# Mutating a nanobody against a glycosyltransferase

The target was a glycosyltransferase, or possibly one domain of it: MKNNGFVYVASKHKEFINAARFSANSLRDHWPEANITLYTHNDWVAESDNTLFNNIITKDVPNHKRAKLWALDKTPYELTCYIDCDTYIIHDDIKEIFNQHDYDSDISLTKARRYAASIESKFKGGELTDHCGLFIYNNKNHTLNFMKQWWLLYCKQDKGEWIWDTELYPEYLRKWDMWTYWWLQNKTEHKIKRSYFPHPDARWNFIYVYDKKELDESEAVIIHQPVPRKN

The starting nanobody, numbered sequentially rather than by an antibody scheme: QVQLVETGGGLVQPGGSLKLSCAASGSLSRLLTMGWYRQAPGKQRELVATMYVWGSIYSEDSVKGRFTISRDNAKNTVYLQMNSLKPEDTAVYYCNAVIIGRGRLDYWGQGTQVTVSS

Predicted starting complex, target first:
Amino acid sequence: MKNNGFVYVASKHKEFINAARFSANSLRDHWPEANITLYTHNDWVAESDNTLFNNIITKDVPNHKRAKLWALDKTPYELTCYIDCDTYIIHDDIKEIFNQHDYDSDISLTKARRYAASIESKFKGGELTDHCGLFIYNNKNHTLNFMKQWWLLYCKQDKGEWIWDTELYPEYLRKWDMWTYWWLQNKTEHKIKRSYFPHPDARWNFIYVYDKKELDESEAVIIHQPVPRKN
Amino acid sequence: QVQLVETGGGLVQPGGSLKLSCAASGSLSRLLTMGWYRQAPGKQRELVATMYVWGSIYSEDSVKGRFTISRDNAKNTVYLQMNSLKPEDTAVYYCNAVIIGRGRLDYWGQGTQVTVSS
């Protein structure tokens, strides 16, 4: 337990630290003793953040919308739960989240949902299957190397310096860190052993517009990107 | 406990504009969203627009491009700028605040009447 913890990363836009504060406060409401580390910028930090987060790291944090990828290999924990800022915790079962990790694997994730409104998850050369907004990973050297490669390759992807066969891999993939992850897992020797959270994995990464038809929201532990009630 | 005070409703001609205001007070540390719902005669209450504490905005398709939600953080106040008003926008407009504690709590204002009449 002391060596397990949550990582939030807030960079680029100041609204992300506000989202991280909201999520971390909700985490404290259900798990007061949780270990929580925030990566952010020094001039965004408020004094009250020192009671909310166990660690606040500001040194060399990139001013980048995907600074999360830079931070992953720098985790202070043996087992890390990376969590997007636009989440909140609604259930006491958050205390059991690290027990959902398959300790024979390097990373545990939830399944990606269909992106019918934004992009196709299926393409000629493959399919994006792993949701990169919430996952648990270990600190083994090969796992941390994967995280380092994820950032390095994403930087090339973002700059347009990585050229791929667009007949197999459509150009719209360029904006997604899920594409970088998929490539490392399927096309390089950097791949790590993955598993999924136990069924129903939507409990741990509940996306209201997709999951409400199969799972009651009172059973959810983490709500991701909440949608207002139609009421 | 959260209190919501709405202002800005009234009677306006089609094509006109109104700006609604909702000032929030009380325990706001767990505020997730502030926004606007409306209820027309004989209809169920429906979401119009809302803003998350981190700045993201949701608006219903029927009002996109005509209505704009904004916030003054110093005053804990959200606004709904309503332009190009149509008779079908006639409704009681309610301010809503969502607080996430150990569960979800919705707070509602008393509502302000908007009437668009030719």

Every structure and outcome here reflects how a structure prediction model saw the interface, and none was measured in a lab.

## Round 1

We begin with I100K+R102L, in the binder's CDR3. I100 rested against the target's F22 and Y88, while R102 made a salt bridge with target D92 and a hydrogen bond to the backbone of D29.

The variant was far inferior by the score, so the starting design remained the parent sequence. The model could not place it reliably. Putting a charge beside aromatic rings and removing a salt bridge could each have contributed.

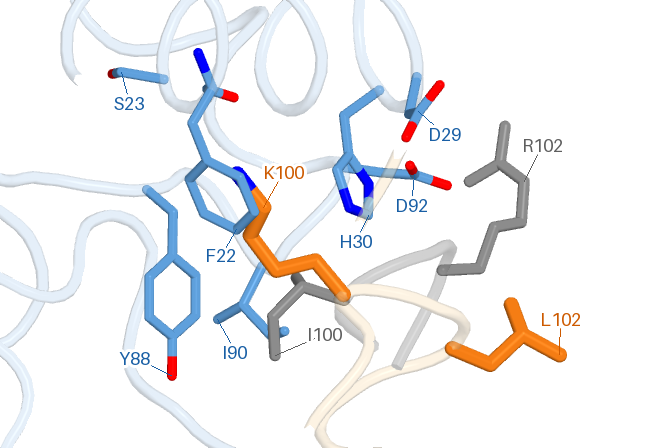
I100K+R102L, with old side chains in gray, new ones in orange, and target residues including F22, D29, Y88 and D92 in blue. Only one of the repeated predictions is pictured each time, with dashes for its possible hydrogen bonds; the text goes by what most predictions agree on, which may be fewer bonds.

## Round 2

L31E+L32I changed CDR1, where L31 only grazed target F22 and L32 lay against target F22, Y88 and P226.

By the score, this pair was far inferior to the parent sequence, and its position on the target was uncertain. Perhaps the aromatic patch disfavored a nearby carboxylate, or isoleucine's branching fitted poorly.

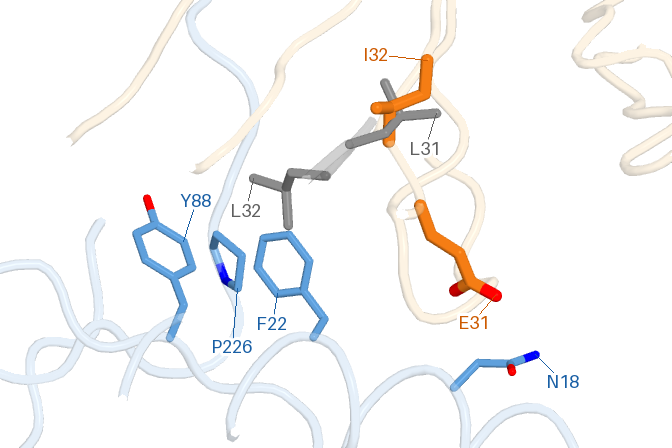
L31E+L32I beside target F22, Y88 and P226.

## Round 3

Next came Y52M+Y58V, in CDR2. Y52 touched target P226 and hydrogen-bonded to its backbone, and Y58 leaned on target P228.

The result was superior by the score and became the parent sequence. M52 now met target V227, while V58 kept the contact with P228. Nonpolar side chains plausibly suited this proline-rich loop well enough to offset the lost hydrogen bond.

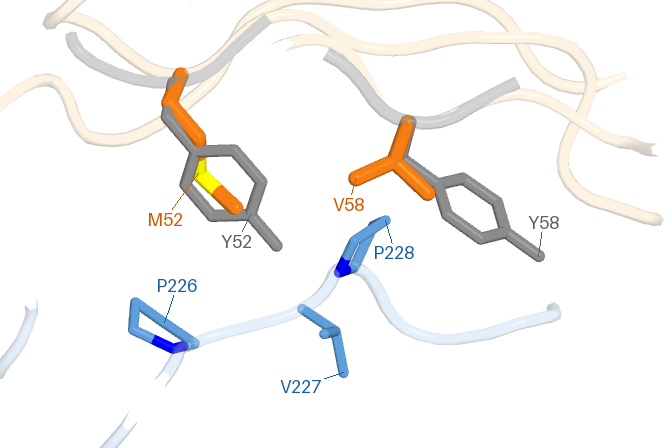
Y52M+Y58V beside target P226, V227 and P228.

## Round 4

S56T+R104Y spanned CDR2 and CDR3. S56 brushed target E15, and R104 lay against target R229 despite their shared positive charge.

This combination proved far inferior by the score and was dropped. No dependable arrangement emerged, so the contacts cannot tell us why removing an apparent repulsion did not help.

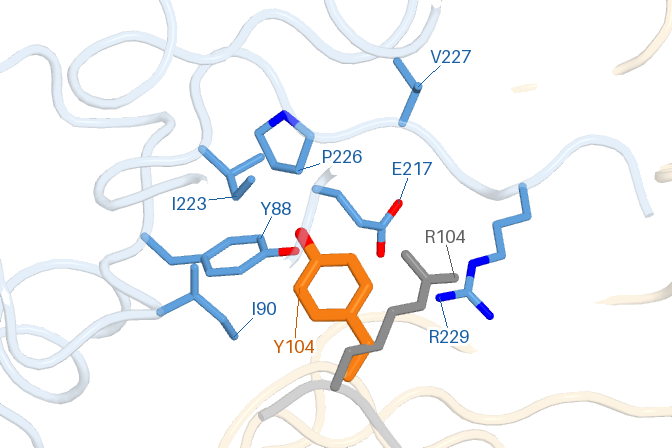
R104Y near target Y88, P226 and R229.

## Round 5

R30G+R104Y replaced two binder arginines. R30, in CDR1, touched target N25 and formed a salt bridge with D29, while R104 adjoined target R229.

The parent sequence stayed, as the variant was far inferior by the score. Y104 reached target Y208, I223, P226 and E217, and S56 hydrogen-bonded to target E15. But G30 merely skimmed target Y88, and binder R102 lost its bonds to D29 and D92. Losing those charged anchors probably outweighed the gains.

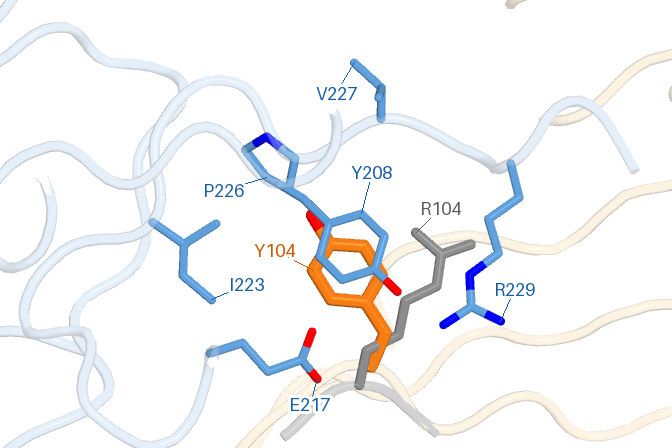
R104Y among target Y208, E217, I223 and P226.

## Round 6

In S56T+G101M+R104Y, S56 started with a faint contact to target E15, G101 in CDR3 with faint ones to target D29 and H30, and R104 against target R229.

The trio was inferior by the score and was set aside. T56 hydrogen-bonded to target E15, M101 grazed target Y88 and I90, and Y104 met target Y208. Elsewhere, the binder's I100 and D106 gained contacts while its R30, W54 and R102 lost some, suggesting an unfavorable shift in how it sat.

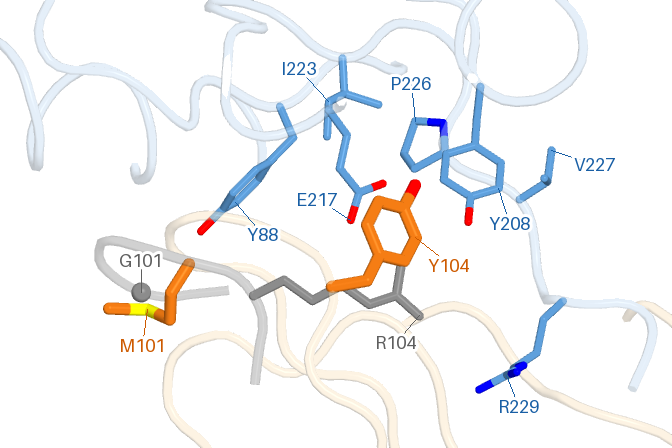
G101M+R104Y near target Y88, Y208 and R229.

## Round 7

R104Y+D106E altered two CDR3 neighbors of target R229: R104 lay against it, and D106 formed a salt bridge with it.

The score was about level, and the parent sequence was kept. Y104 nestled against target Y208, I223 and P226, hydrogen-bonding to the proline's backbone. E106 found no lasting partner, and binder R30, Y37 and L47 lost contacts. Gains and losses apparently cancelled.

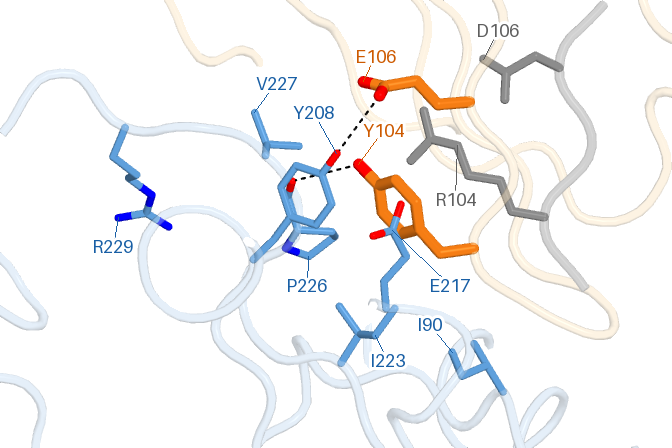
R104Y+D106E near target Y208, I223, P226 and R229.

## Round 8

L31F+L32Y put aromatic rings into CDR1, where L31 skimmed target F22 and L32 sat against F22 and Y88.

Far inferior by the score, the variant was discarded. Its placement was unreliable, possibly because the larger side chains crowded the target's own rings.

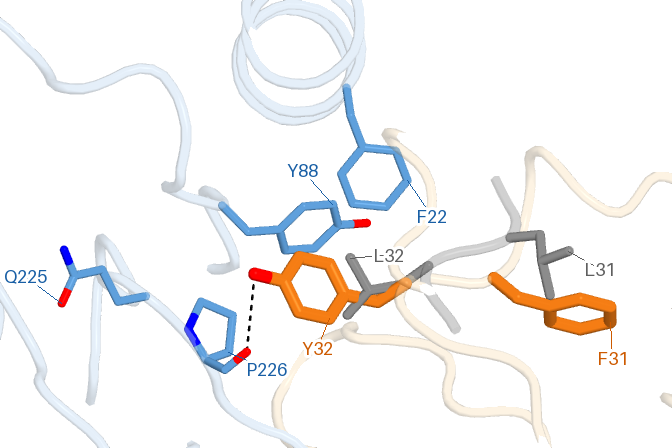
L31F+L32Y beside target F22 and Y88.

## Round 9

Then came W54N+I100F+G101L. W54, in CDR2, covered target E15, N18, A19, F22 and P226. I100 touched target F22 and Y88, and G101 brushed target D29 and H30.

These mutations were far inferior by the score and went no further. The model settled on no convincing complex. Losing tryptophan's broad face is one plausible cause, and added bulk in CDR3 is another.

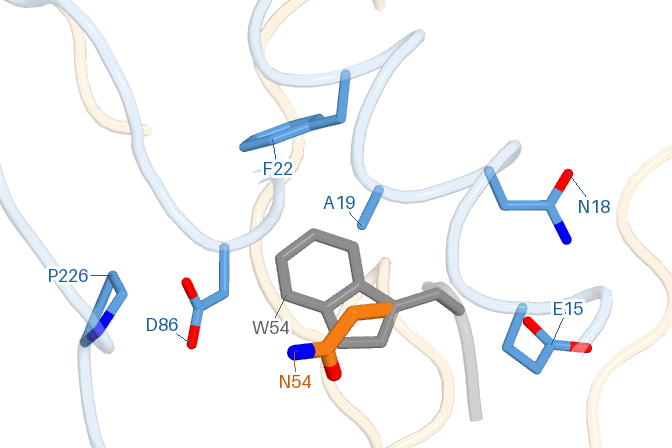
W54N near target E15, N18, A19 and F22.

## Round 10

M52F+S56T+V58Y lay entirely in CDR2. M52 touched target V227, S56 grazed target E15, and V58 met target P228.

By the score this variant was superior, and all three mutations entered the parent sequence. F52 spanned target P226, V227 and P228, Y58 touched the last two, and T56 had no consistent partner. Binder R102 also gained contact with target H30. Broader coverage of the loop probably helped, though no mutation was isolated.

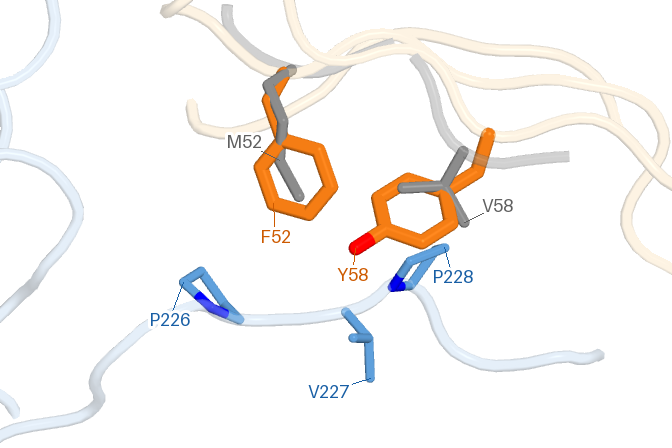
M52F+V58Y along target P226, V227 and P228.

## Round 11

R30N+L31I+R104F followed. R30 had contacted target N25 and paired with D29, L31 had skimmed target F22, and R104 had adjoined target R229.

The outcome was far inferior by the score, leaving the parent sequence unchanged. Without a trustworthy structure, the lost salt bridge is only a suspect, although round 5 pointed the same way.

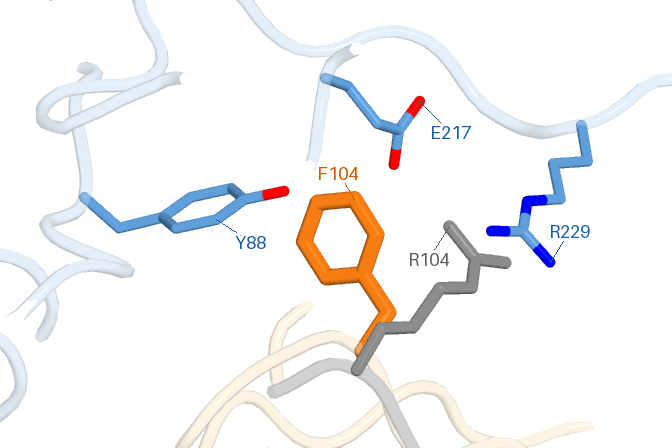
R104F near target Y88, E217 and R229.

## Round 12

F52Y+G101R+D106H changed F52, which lay along target P226 to P228, and two residues with only light contacts: G101 near target D29 and H30, and D106 near target R229.

This set was far inferior by the score and was not kept. The model could not position it with confidence, which leaves the cause unexplained.

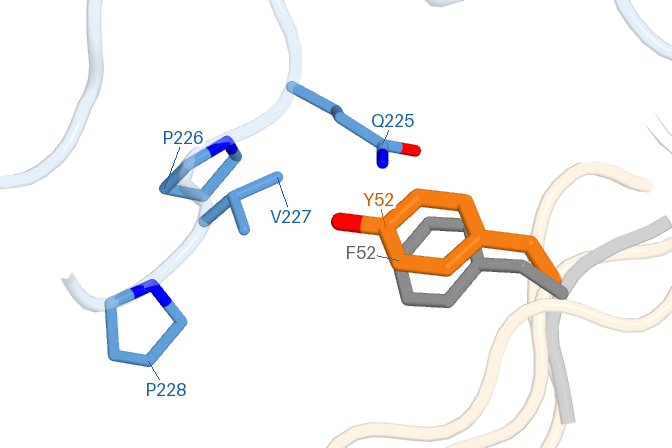
F52Y beside target Q225 to P228.

## Round 13

R104Y+L105Y placed adjacent tyrosines in CDR3. R104 had touched target R229, whereas L105 had no regular contact.

The pair came out far inferior by the score and was dropped. Y104 stayed against target R229, Y105 found no steady partner, and binder Y58 lost target V227. Such modest changes do not explain so large a fall.

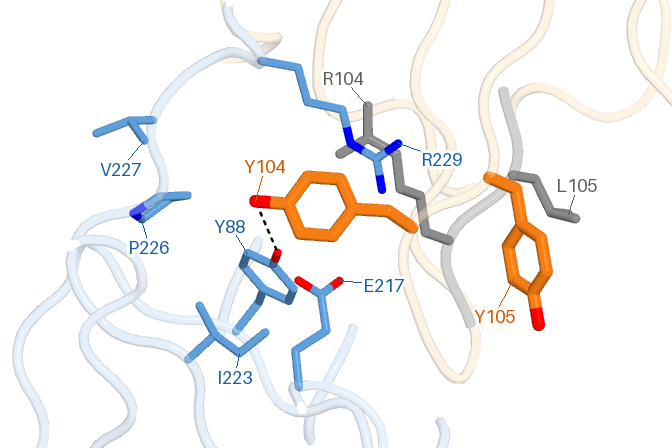
R104Y+L105Y near target Y88, V227 and R229.

## Round 14

V53T+Y58E made CDR2 more polar. V53 had rested on target F22, and Y58 on target V227 and P228.

Superior by the score, this variant became the parent sequence. T53 kept the F22 contact, while E58 lay against target P226 and V227 and hydrogen-bonded to the V227 backbone.

The binder's framework also changed partners. Y37 moved its hydrogen bond from the backbone of target R229 to that of P228, R45 bonded to target N231, and L47 lost target P228 and K230. The gain may reflect this reseating of the target's tail, but neither mutation can take sole credit.

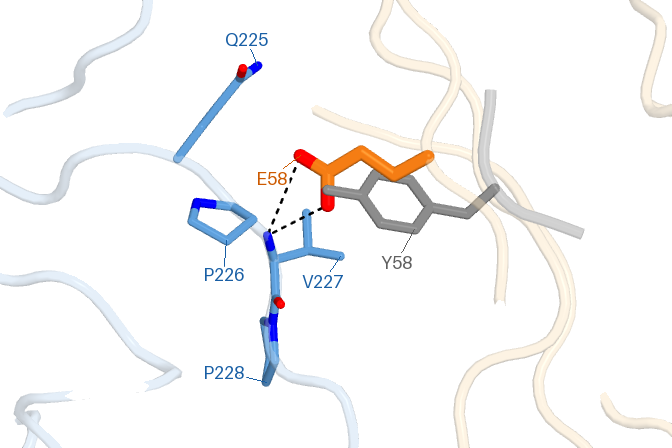
Y58E beside target P226, V227 and P228.

## Round 15

In W54I+E58V, the outgoing tryptophan covered target N18, A19 and F22, and the glutamate held target P226 and V227.

The variant was far inferior by the score, so both residues stayed. No reliable complex was predicted. Valine at 58 had been tolerated in round 3, which casts suspicion on W54I, although the glutamate's hydrogen bond may have mattered by now.

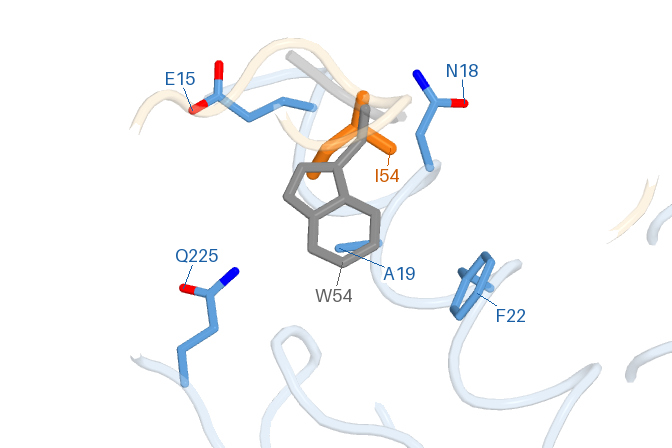
W54I near target N18, A19 and F22.

## Round 16

L32F+F52Y enlarged two binder side chains: L32, against target F22 and Y88, and F52, against target Q225 and V227.

By the score it was inferior, and the parent sequence held. Both new residues kept those partners, and Y52 added a hydrogen bond to Q225. The contacts alone do not account for the decline, though crowding is possible.

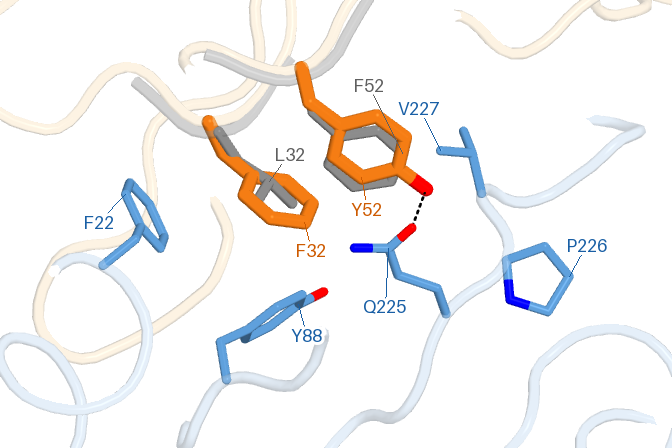
L32F+F52Y near target F22, Y88, Q225 and V227.

## Round 17

L31F+D106E changed L31, which lightly touched target F22, and D106, which now hydrogen-bonded to target N231.

This pair was far inferior by the score and was not adopted. F31 still only grazed F22, and E106 had no stable partner. Binder R30 and R104 gained contacts with target F22 and Y208, respectively, but binder Y37 and R45 lost N231. A looser hold on the target's tail may explain the result.

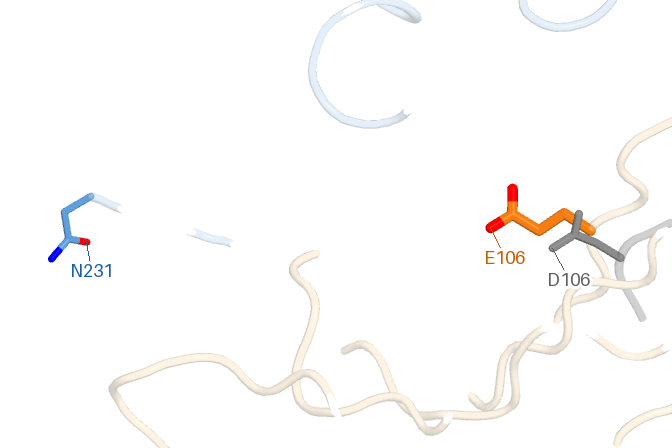
D106E beside target N231.

## What this target wants

The best design came from round 14 and carried Y52F+V53T+S56T+Y58E relative to the start. It was far superior to the starting nanobody by the score, with a moderately confident predicted interface.

Its sequence: QVQLVETGGGLVQPGGSLKLSCAASGSLSRLLTMGWYRQAPGKQRELVATMFTWGTIESEDSVKGRFTISRDNAKNTVYLQMNSLKPEDTAVYYCNAVIIGRGRLDYWGQGTQVTVSS

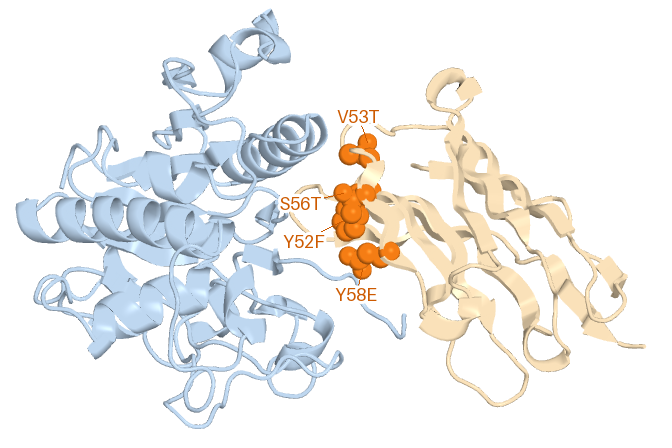
The final complex, with the target in pale blue, the binder in pale orange, and the side chains of Y52F+V53T+S56T+Y58E as orange spheres.

The predictions favored nonpolar cover for the target's F22 and Y88, supplied by binder L32 and I100, with the broad ring of W54 over target N18, A19 and F22. They also favored positive partners for the target's D29 and D92, supplied by binder R30 and R102. Every variant that replaced one of these five residues was inferior, though always with other mutations present.

All the improvements came through CDR2, and each changed positions 52 and 58, facing the target's Q225 to P228. The best combination offered a phenylalanine at 52 and a glutamate at 58 that bonded to the target's backbone. Binder Y37, R45, L47 and D106 hydrogen-bonded along the target's tail, and E46 formed a salt bridge with target K230.

The predictions argued against shrinking W54, removing the salt-bridging arginines, or adding bulk at binder positions 31 and 32. An aromatic residue at 104 never featured in an improvement either, and its new contacts tended to arrive with losses elsewhere on the interface.